Substitutions in a minibinder against the methyltransferase TrmJ

The target is tRNA (cytidine/uridine-2'-O-)-methyltransferase TrmJ from unclassified Gemmatimonadota.

Target sequence: MKCSLAGCGGWGNWFGVAAAAGCGFVETGRILHDLESWSWLDEDNNVRRTPEIAHSAQRTAHALIVVVLHEPQDLVNIAHVVRGMKNFGVRDLRLVNPREYEAYRVEGIAHQTQDILARVRTYATLEAALGDCVHIVGCTARGRTAKRNLQRPRDAAGEIVALGDREPVALLFGREDKGLSNEALDRCHRIVTIPSDPAYASLNLGHAVIIMLYELALAQGAEARPFKAPRRPSEPADAAELERLFADIARALHAIEFFKTRNSGGVMRTMREIAHRAPLDAREAKLLRAMAIEVTKYGERLARSGLHVDR

Starting binder sequence: GVSGMSDDEFLEYLKKNAKKKSFADWLEDDEFADRLLDALYNNPDPKEFFRKLMEIFGPYAFLFVFFAIIIRK

A model of the two together, with the target as the first chain:
């Protein structure tokens, strides 16, 4: 999967990163191609990329979560639920008196979900579907005047994950047009309400499931990769500082003869676009300026010794 | 990996391994990028560190730093 570095906190694929920063794929490829034409990047020393070692050593904190759909009316919504479950590693789906369900039709919409579909069970009653669950969470868009452990998804997620450590916890969702029945609500140990615009409060069943599963994933992965904070945050760079930076970069690239066979205006436009989309703070701009000046000095030393960067 | 190395150990590692990967492969190396920025932000003389980096990779090492900063955003 191409994971955006902005979303994963890491480097990832340079081309994917340039696209996320708004740099054209051709422009990024041209810059990288030019760098690979340097003789000091000897292809004879190009080591094969170190294979990624698949981690099977995950300590799964995956709670035993069961998604239970009570009287789902639309096969397409079941397919969206299955896709969302796959995205978040939840594999136990129980259907109570579905209006229609055929695994092959769901697979036709939710590709590559056989591991979930092989496990799906249909039940005639809520009692049969919920009987082994130690905690039943009713998921609704509607609040009730009488409180029965009414919470927001984020407020409930930690306890749901903890309760599901050893025994199954059900997330119970009602039918698309009516929501949870009073009988279903009476079986719930707690009710979680997904906040939405009161003027348009009804949520699609698949969206409601995905919101809940996302909050549970965050609660389970508290020790997973958080987004990295800026290493040394500082004030934003102002326009004058940025113009000085771009001038220093252009001079540095000229000093090492980077522009001999290249469109300098196009290269600098790409550099500007990337930097503006970032954007740079004052410390980052200062650091880059200092380095551009060192590149200029390097190019000037080579010129005095009769050497060229592209030998 | 490189995250536990001192800055001098990191530079020695790079001297030994710079030609074992293409420039594009170095750009894609998340561990390298994270360690590089750590050195540049925390080394008491980041200009000298960068000069040594240029001795290893040439002056286009600037692009490692430029893209490392941009991507972290």
């Amino acid at each position: 999967m191409k994971c955006s570095l902005a979303g994963c906190g890491g480097w990832g694929n340079w081309f994917g990163v340039a696209a996320a920063a708004g740099c054209g794929f051709v422009e990024t490829g041209r810059i990288l191609h030019d760098l690979e034409s340097w003789s000091w990047l000897d292809e004879d020393n190009n080591v094969r990329r170190t294979p990624e070692i698949a981690h099977s050593a995950q300590r799964t904190a995956h709670a035993l979560i069961v998604v239970v759909l009570h009287e789902p009316q639309d096969l397409v919504n079941i397919a969206h639920v299955v896709r969302g479950m796959k995205n978040f590693g939840v594999r136990d789906l129980r259907l109570v008196n579905p209006r229609e369900y055929e695994a092959y039709r769901v697979e036709g919409i939710a590709h590559q979900t056989q591991d979930i579909l092989a496990r799906v069970r249909t039940y005639a009653t809520l009692e049969a579907a919920l009987g082994d669950c130690v905690h039943i969470v009713g998921c609704t868009a509607r609040g009730r005047t009488a409180k029965r452990n009414l919470q927001r998804p984020r407020d409930a997620a930690g306890e749901i994950v903890a309760l599901g450590d050893r025994e199954p916890v059900a997330l119970l969702f009602g039918r698309e047009d009516k929501g949870l029945s009073n009988e279903a609500l009476d079986r719930c140990h707690r009710i979680v309400t997904i906040p939405s615009d009161p003027a348009y409060a009804s949520l699609n069943l698949g969206h409601a499931v995905i919101i809940m599963l996302y909050e549970l994933a965050l609660a389970q992965g508290a020790e997973a990769r958080p987004f990295k904070a800026p290493r040394r945050p500082s004030e934003p760079a102002d326009a004058a500082e940025l113009e000085r930076l771009f001038a220093d970069i252009a001079r540095a690239l000229h000093a090492i003869e980077f522009f001999k066979t290249r469109n300098s205006g196009g290269v600098m436009r790409t550099m500007r676009e990337i930097a503006h989309r970032a954007p740079l703070d004052a410390r980052e701009a200062k650091l880059l300026r200092a380095m551009a000046i060192e590149v200029t000095k390097y190019g000037e030393r080579l010129a005095r010794s009769g050497l060229h960067v592209d030998r | 990996g490189v995250s536990g190395m001192s800055d001098d150990e990191f530079l020695e590692y790079l001297k030994k391994n710079a030609k074992k990967k293409s420039f594009a492969d170095w750009l894609e190396d998340d561990e390298f990028a994270d360690r590089l920025l750590d050195a540049l932000y925390n080394n008491p003389d980041p200009k000298e560190f960068f000069r040594k980096l240029m001795e290893i990779f040439g002056p286009y090492a600037f692009l490692f730093v430029f893209f490392a900063i941009i991507i972290r955003k």

Every structure and every effect on binding described here is predicted by computation, not measured.

1. Q: How does S22->H, in a binder loop, compare with the starting design?
A: The mutant ranks about the same. S22 has no lasting contact with the target, whereas H22 rests against target N45, and as the binder moves, its E28 meets target N13. These contacts with polar side chains apparently add little. The starting design remains the incumbent, the design on which the next mutant is built.

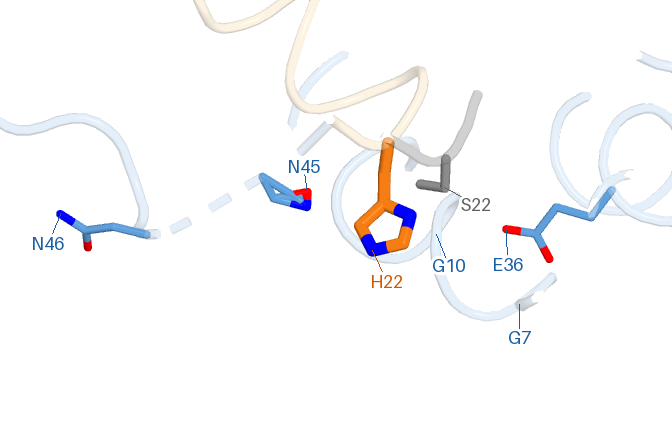
Binder S22->H near target E36, N45 and N46, with the old side chain gray, the new one orange and target residues blue. In every panel, a dashed line is a polar contact in that particular model; a bond that most other predictions lack is treated as absent in the text.

2. Q: What does A24->K do in the binder's second helix?
A: It ranks higher and becomes the incumbent. A24 does not engage the target, but K24, in an adjusted pose, lies against target W38. The long hydrocarbon stem of lysine can cover part of a tryptophan ring while its charge stays in water, which may account for the gain.

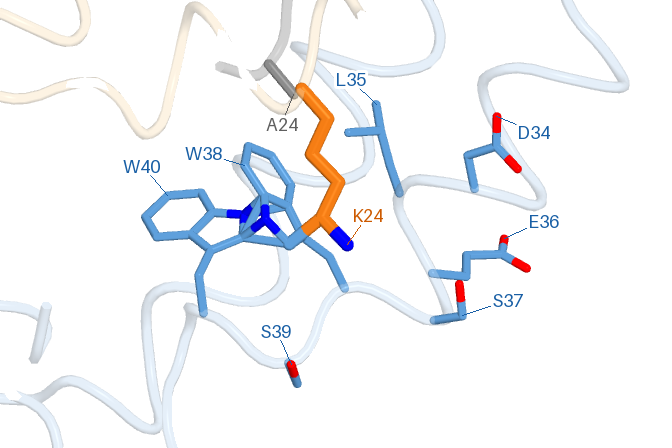
Binder A24->K beside the target stretch from D34 to W40.

3. Q: How does K24->G fare at the same position?
A: Glycine ranks lower, so K24 stays. The contact with target W38 disappears and the binder repositions. Glycine has no side chain to offer and also tends to destabilize helices, so either effect could be responsible.

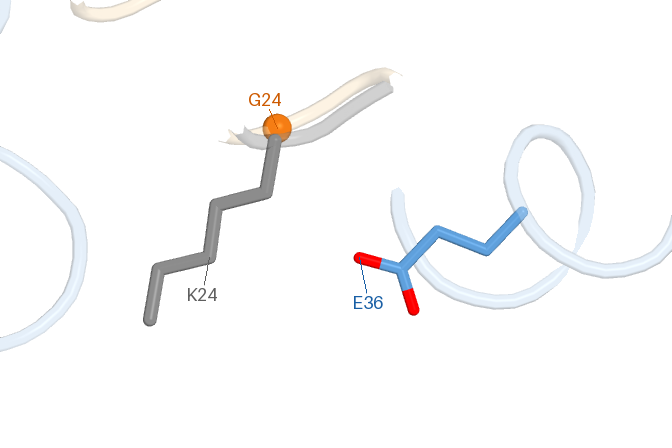
Binder K24->G near target E36, with the old binder superimposed on the new pose.

4. Q: What follows from Y60->D in the binder's fifth helix?
A: This mutant ranks higher, and D60 joins K24 in the incumbent. Y60 lies against target I256, F258 and R311, while D60 only grazes target W14, so the local contacts do not explain the gain. The binder also resettles, bringing its L40 and V65 against target M291. Removing the bulky ring may let these hydrophobic side chains seat better.

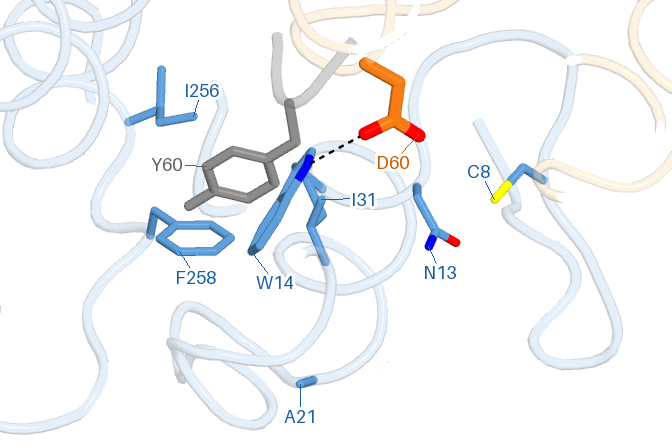
Binder Y60->D, shown with target W14, I256 and F258.

5. Q: Where does the binder loop substitution S22->T rank?
A: About level with the incumbent, which is kept. Neither serine nor threonine holds a contact with the target. The binder moves and its K24 leaves target W38 at no evident cost, suggesting that this contact is dispensable in the present design.

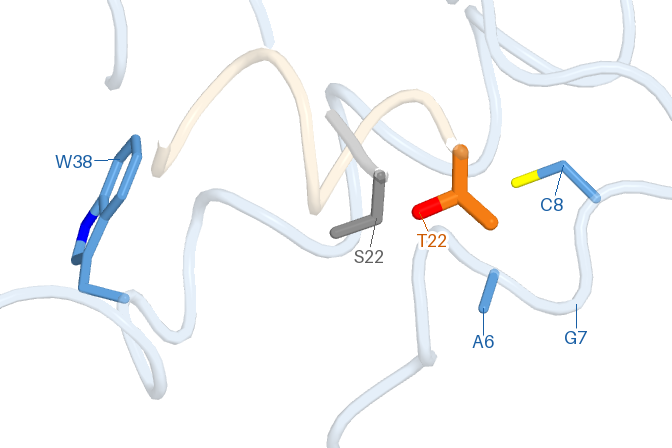
Binder S22->T, shown with target A6, G7, C8 and W38.

6. Q: What is the effect of Y41->D in the binder's third helix?
A: The rank hardly changes, and the incumbent stands. Y41 leans on target R283 and L287. In the altered pose, D41 instead forms a salt bridge with target R231 and lies against target R232, with a backbone hydrogen bond there. Binder K24 also trades target W38 for a salt bridge with target E36. An acid suits the neighboring arginines, and the new polar contacts may roughly repay the lost packing.

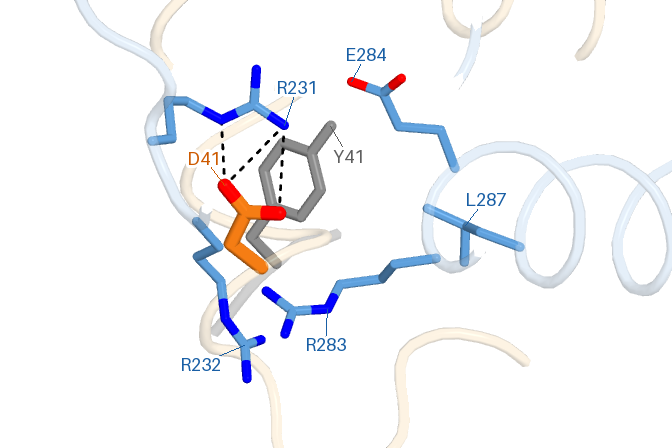
Binder Y41->D among target R231, R232, R283, E284 and L287.

7. Q: How does the mutant with I56->Y in the binder's fourth helix compare?
A: It roughly ties with the incumbent and is not carried forward. Neither side chain settles against the target, so the larger ring seems to have nothing to cover. The pose changes, again parting binder K24 from target W38.

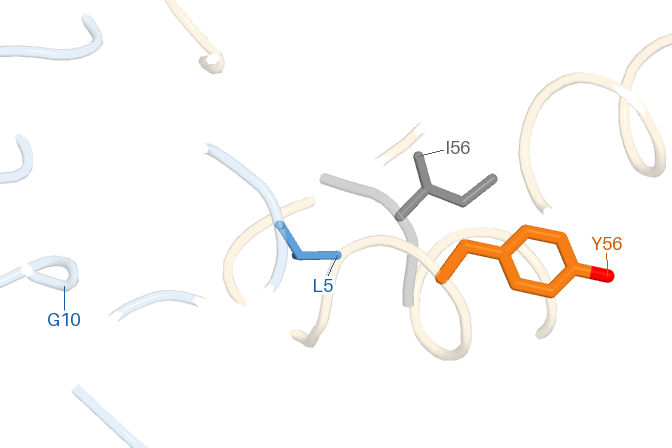
Binder I56->Y, shown with target L5 and G10.

8. Q: What happens when the binder takes S22->A in the loop, L40->I in the third helix and F50->Y in the fourth?
A: The combination ranks far lower and is dropped. Binder position 22 still lacks a partner, and I40 touches target M291 as L40 does. Y50 retains the contacts of F50 with target M291 and E294 but loses V295. As the binder rearranges, its K24 and Y41 leave target W38 and L287, while its P46, F67 and I71 meet target L287, W14 and F15, respectively. A hydroxyl at 50 or a beta-branched side chain at 40 may fit poorly around target M291, but no single substitution can be blamed.

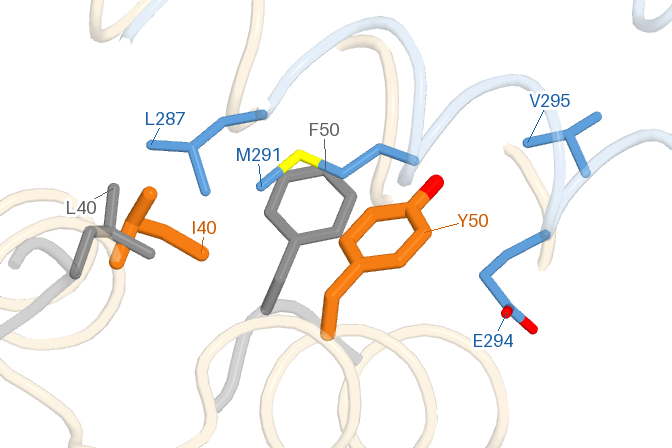
Binder F50->Y and L40->I beside target L287, M291, E294 and V295.

9. Q: What does F62->T do in the binder's fifth helix?
A: Threonine ranks far lower, and F62 is retained. The F62 ring occupies a hydrophobic pocket formed by target I249, L288, M291, A292 and V295. With T62, the binder cannot be placed reliably, so there are no new contacts to interpret. A short, polar side chain probably leaves the pocket unfilled and removes an anchor.

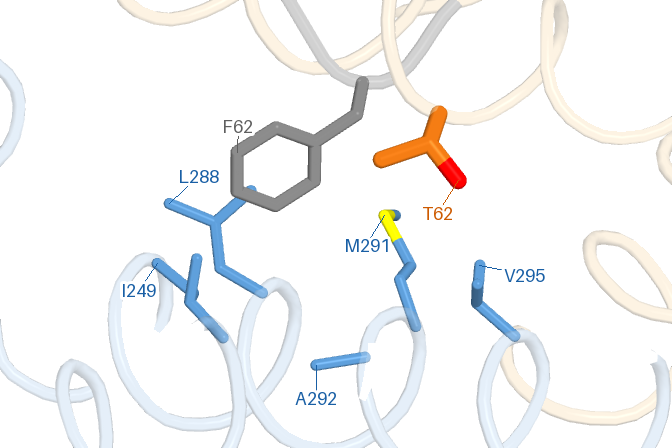
Binder F62->T with target I249, L288, M291, A292 and V295.

10. Q: How do Y41->F, K47->M and I71->H, in the binder's third, fourth and fifth helices, fare together?
A: The mutant ranks higher, and all three enter the incumbent. F41 keeps the tyrosine's contacts with target R283 and L287, adding target E284 and a backbone hydrogen bond to R283. Where K47 only brushes target A290 and E294, M47 nestles against both and against target M291. I71 has no regular partner, but H71 meets target W38 and W40. In the new pose, binder P46 gains target L287, binder K24 loses target W38, and binder F50 and F62 lose target V295. More nonpolar coverage of the target helix and a ring against the tryptophans could both help, though their shares cannot be separated.

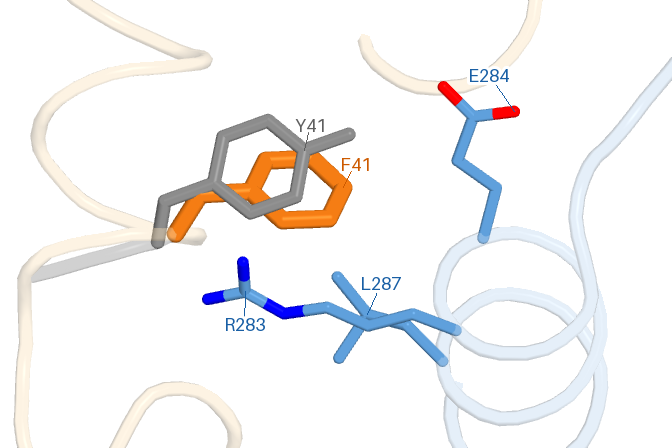
Binder Y41->F near target R283, E284 and L287, with the old binder superimposed on the new pose.

11. Q: What comes of K15->R in the binder's first helix, combined with L63->S and F67->L in its fifth?
A: The rank is essentially unchanged, so none is adopted. Position 15 does not engage the target with either side chain. L63 rests on target W14, which S63 scarcely reaches. F67 contacts target I274, whereas L67, with the binder displaced, contacts target V17. This part of the helix appears tolerant of smaller side chains, although opposing effects could be cancelling.

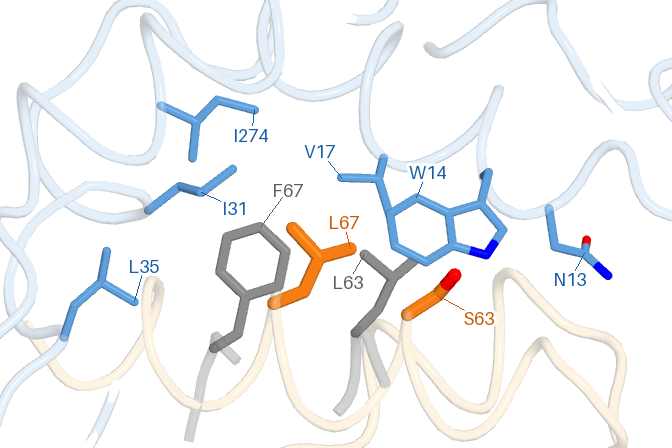
Binder F67->L and L63->S, shown with target W14, V17 and I274.

12. Q: And how does binder F67->L fare alone?
A: It ranks on a par with the incumbent, which keeps F67. Leucine gives up target I274 and finds no stable replacement, while a change of pose brings binder L63 against target W11. The aromatic ring at 67 therefore seems inessential.

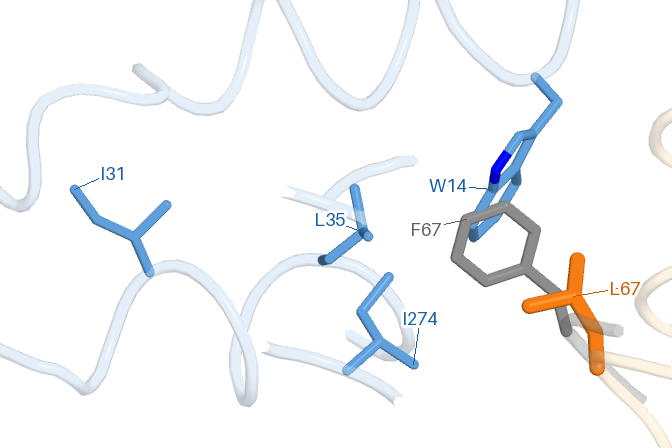
Binder F67->L with target W14, I31, L35 and I274.

13. Q: What is the result of M47->F in the binder's fourth helix, P59->L in its fifth and R72->F in its terminal loop?
A: This mutant ranks far lower, leaving the incumbent in place. In the incumbent, M47 covers target A290, M291 and E294, P59 sits among target W11, W14, I256 and Y298, and R72 has no persistent contact. The mutant yields no trustworthy bound arrangement. Larger side chains may crowd the sites at 47 or 59, but the cause cannot be assigned to any one of the three substitutions.

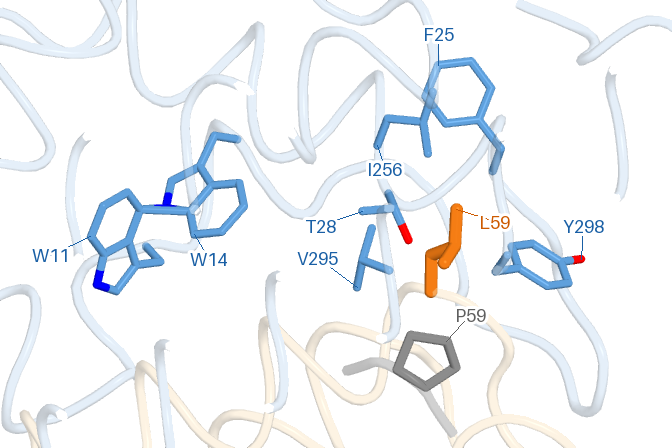
Binder P59->L among target W11, W14, I256 and Y298.

14. Q: Where does F62->M, in the binder's fifth helix, rank?
A: About even with the incumbent, so F62 stays. Like phenylalanine, methionine touches target I249, M291 and A292. It loses target L288 but reaches target A252, L253 and V295. With the accompanying movement, binder K24 and L63 gain target W38 and F258, respectively, and binder F66 and F67 leave target I274. Taken with the threonine result, this suggests that the pocket needs a sizeable hydrophobic side chain, which need not be aromatic.

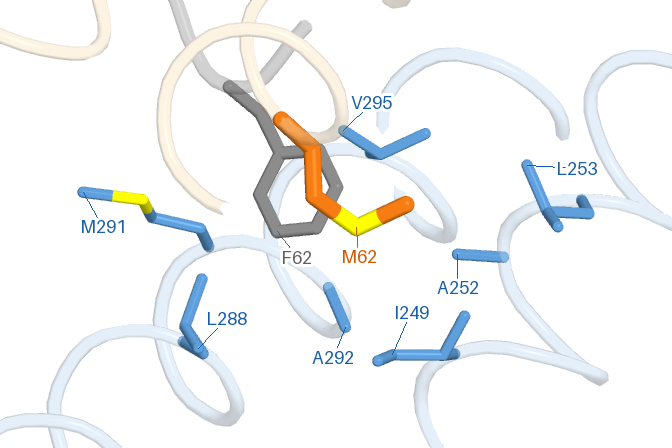
Binder F62->M with target I249, A252, L253, L288, M291, A292 and V295.

The best design overall is mutant 10, which carries A24->K, Y41->F, K47->M, Y60->D and I71->H. It ranks far higher than the starting design, and its interface is predicted with confidence.

Final binder sequence: GVSGMSDDEFLEYLKKNAKKKSFKDWLEDDEFADRLLDALFNNPDPMEFFRKLMEIFGPDAFLFVFFAIIHRK

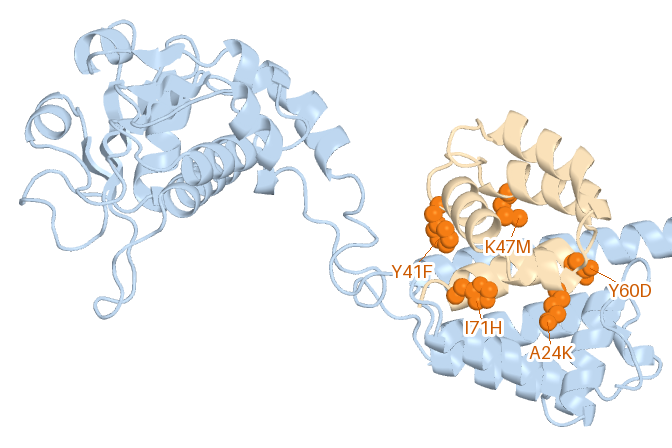
The whole final complex, with the target pale blue, the binder pale orange and side chains that differ from the start as orange spheres.

The predictions favor a hydrophobic binder face against the target helix running through R283 to Y298. Binder position 62 needs a large nonpolar side chain, phenylalanine or methionine, for the pocket by target I249, M291 and A292. Binder L40, M47, F50 and V65 surround target M291, and binder F41 and P46 cover target L287, although aspartate at 41 can match tyrosine while pairing with target R231. Compact P59 on the binder fits among target W11, W14, I256 and Y298, and binder H71 lies against target W38 and W40.

Other modelled contacts are untested by substitution. Binder M54, F66, I69 and I70 extend the nonpolar face, and binder R51 and K73 form salt bridges with target E294 and E284, respectively.

On the binder, the predictions also prefer aspartate to tyrosine at 60 and lysine to alanine or glycine at 24, though neither preferred residue holds a firm target contact in the final design. Positions 22, 56 and 67 tolerate the single substitutions tried. The predictions argue against a small polar residue at 62, glycine at 24, and two combinations that alter the hydrophobic face: S22->A with L40->I and F50->Y, and M47->F with P59->L and R72->F.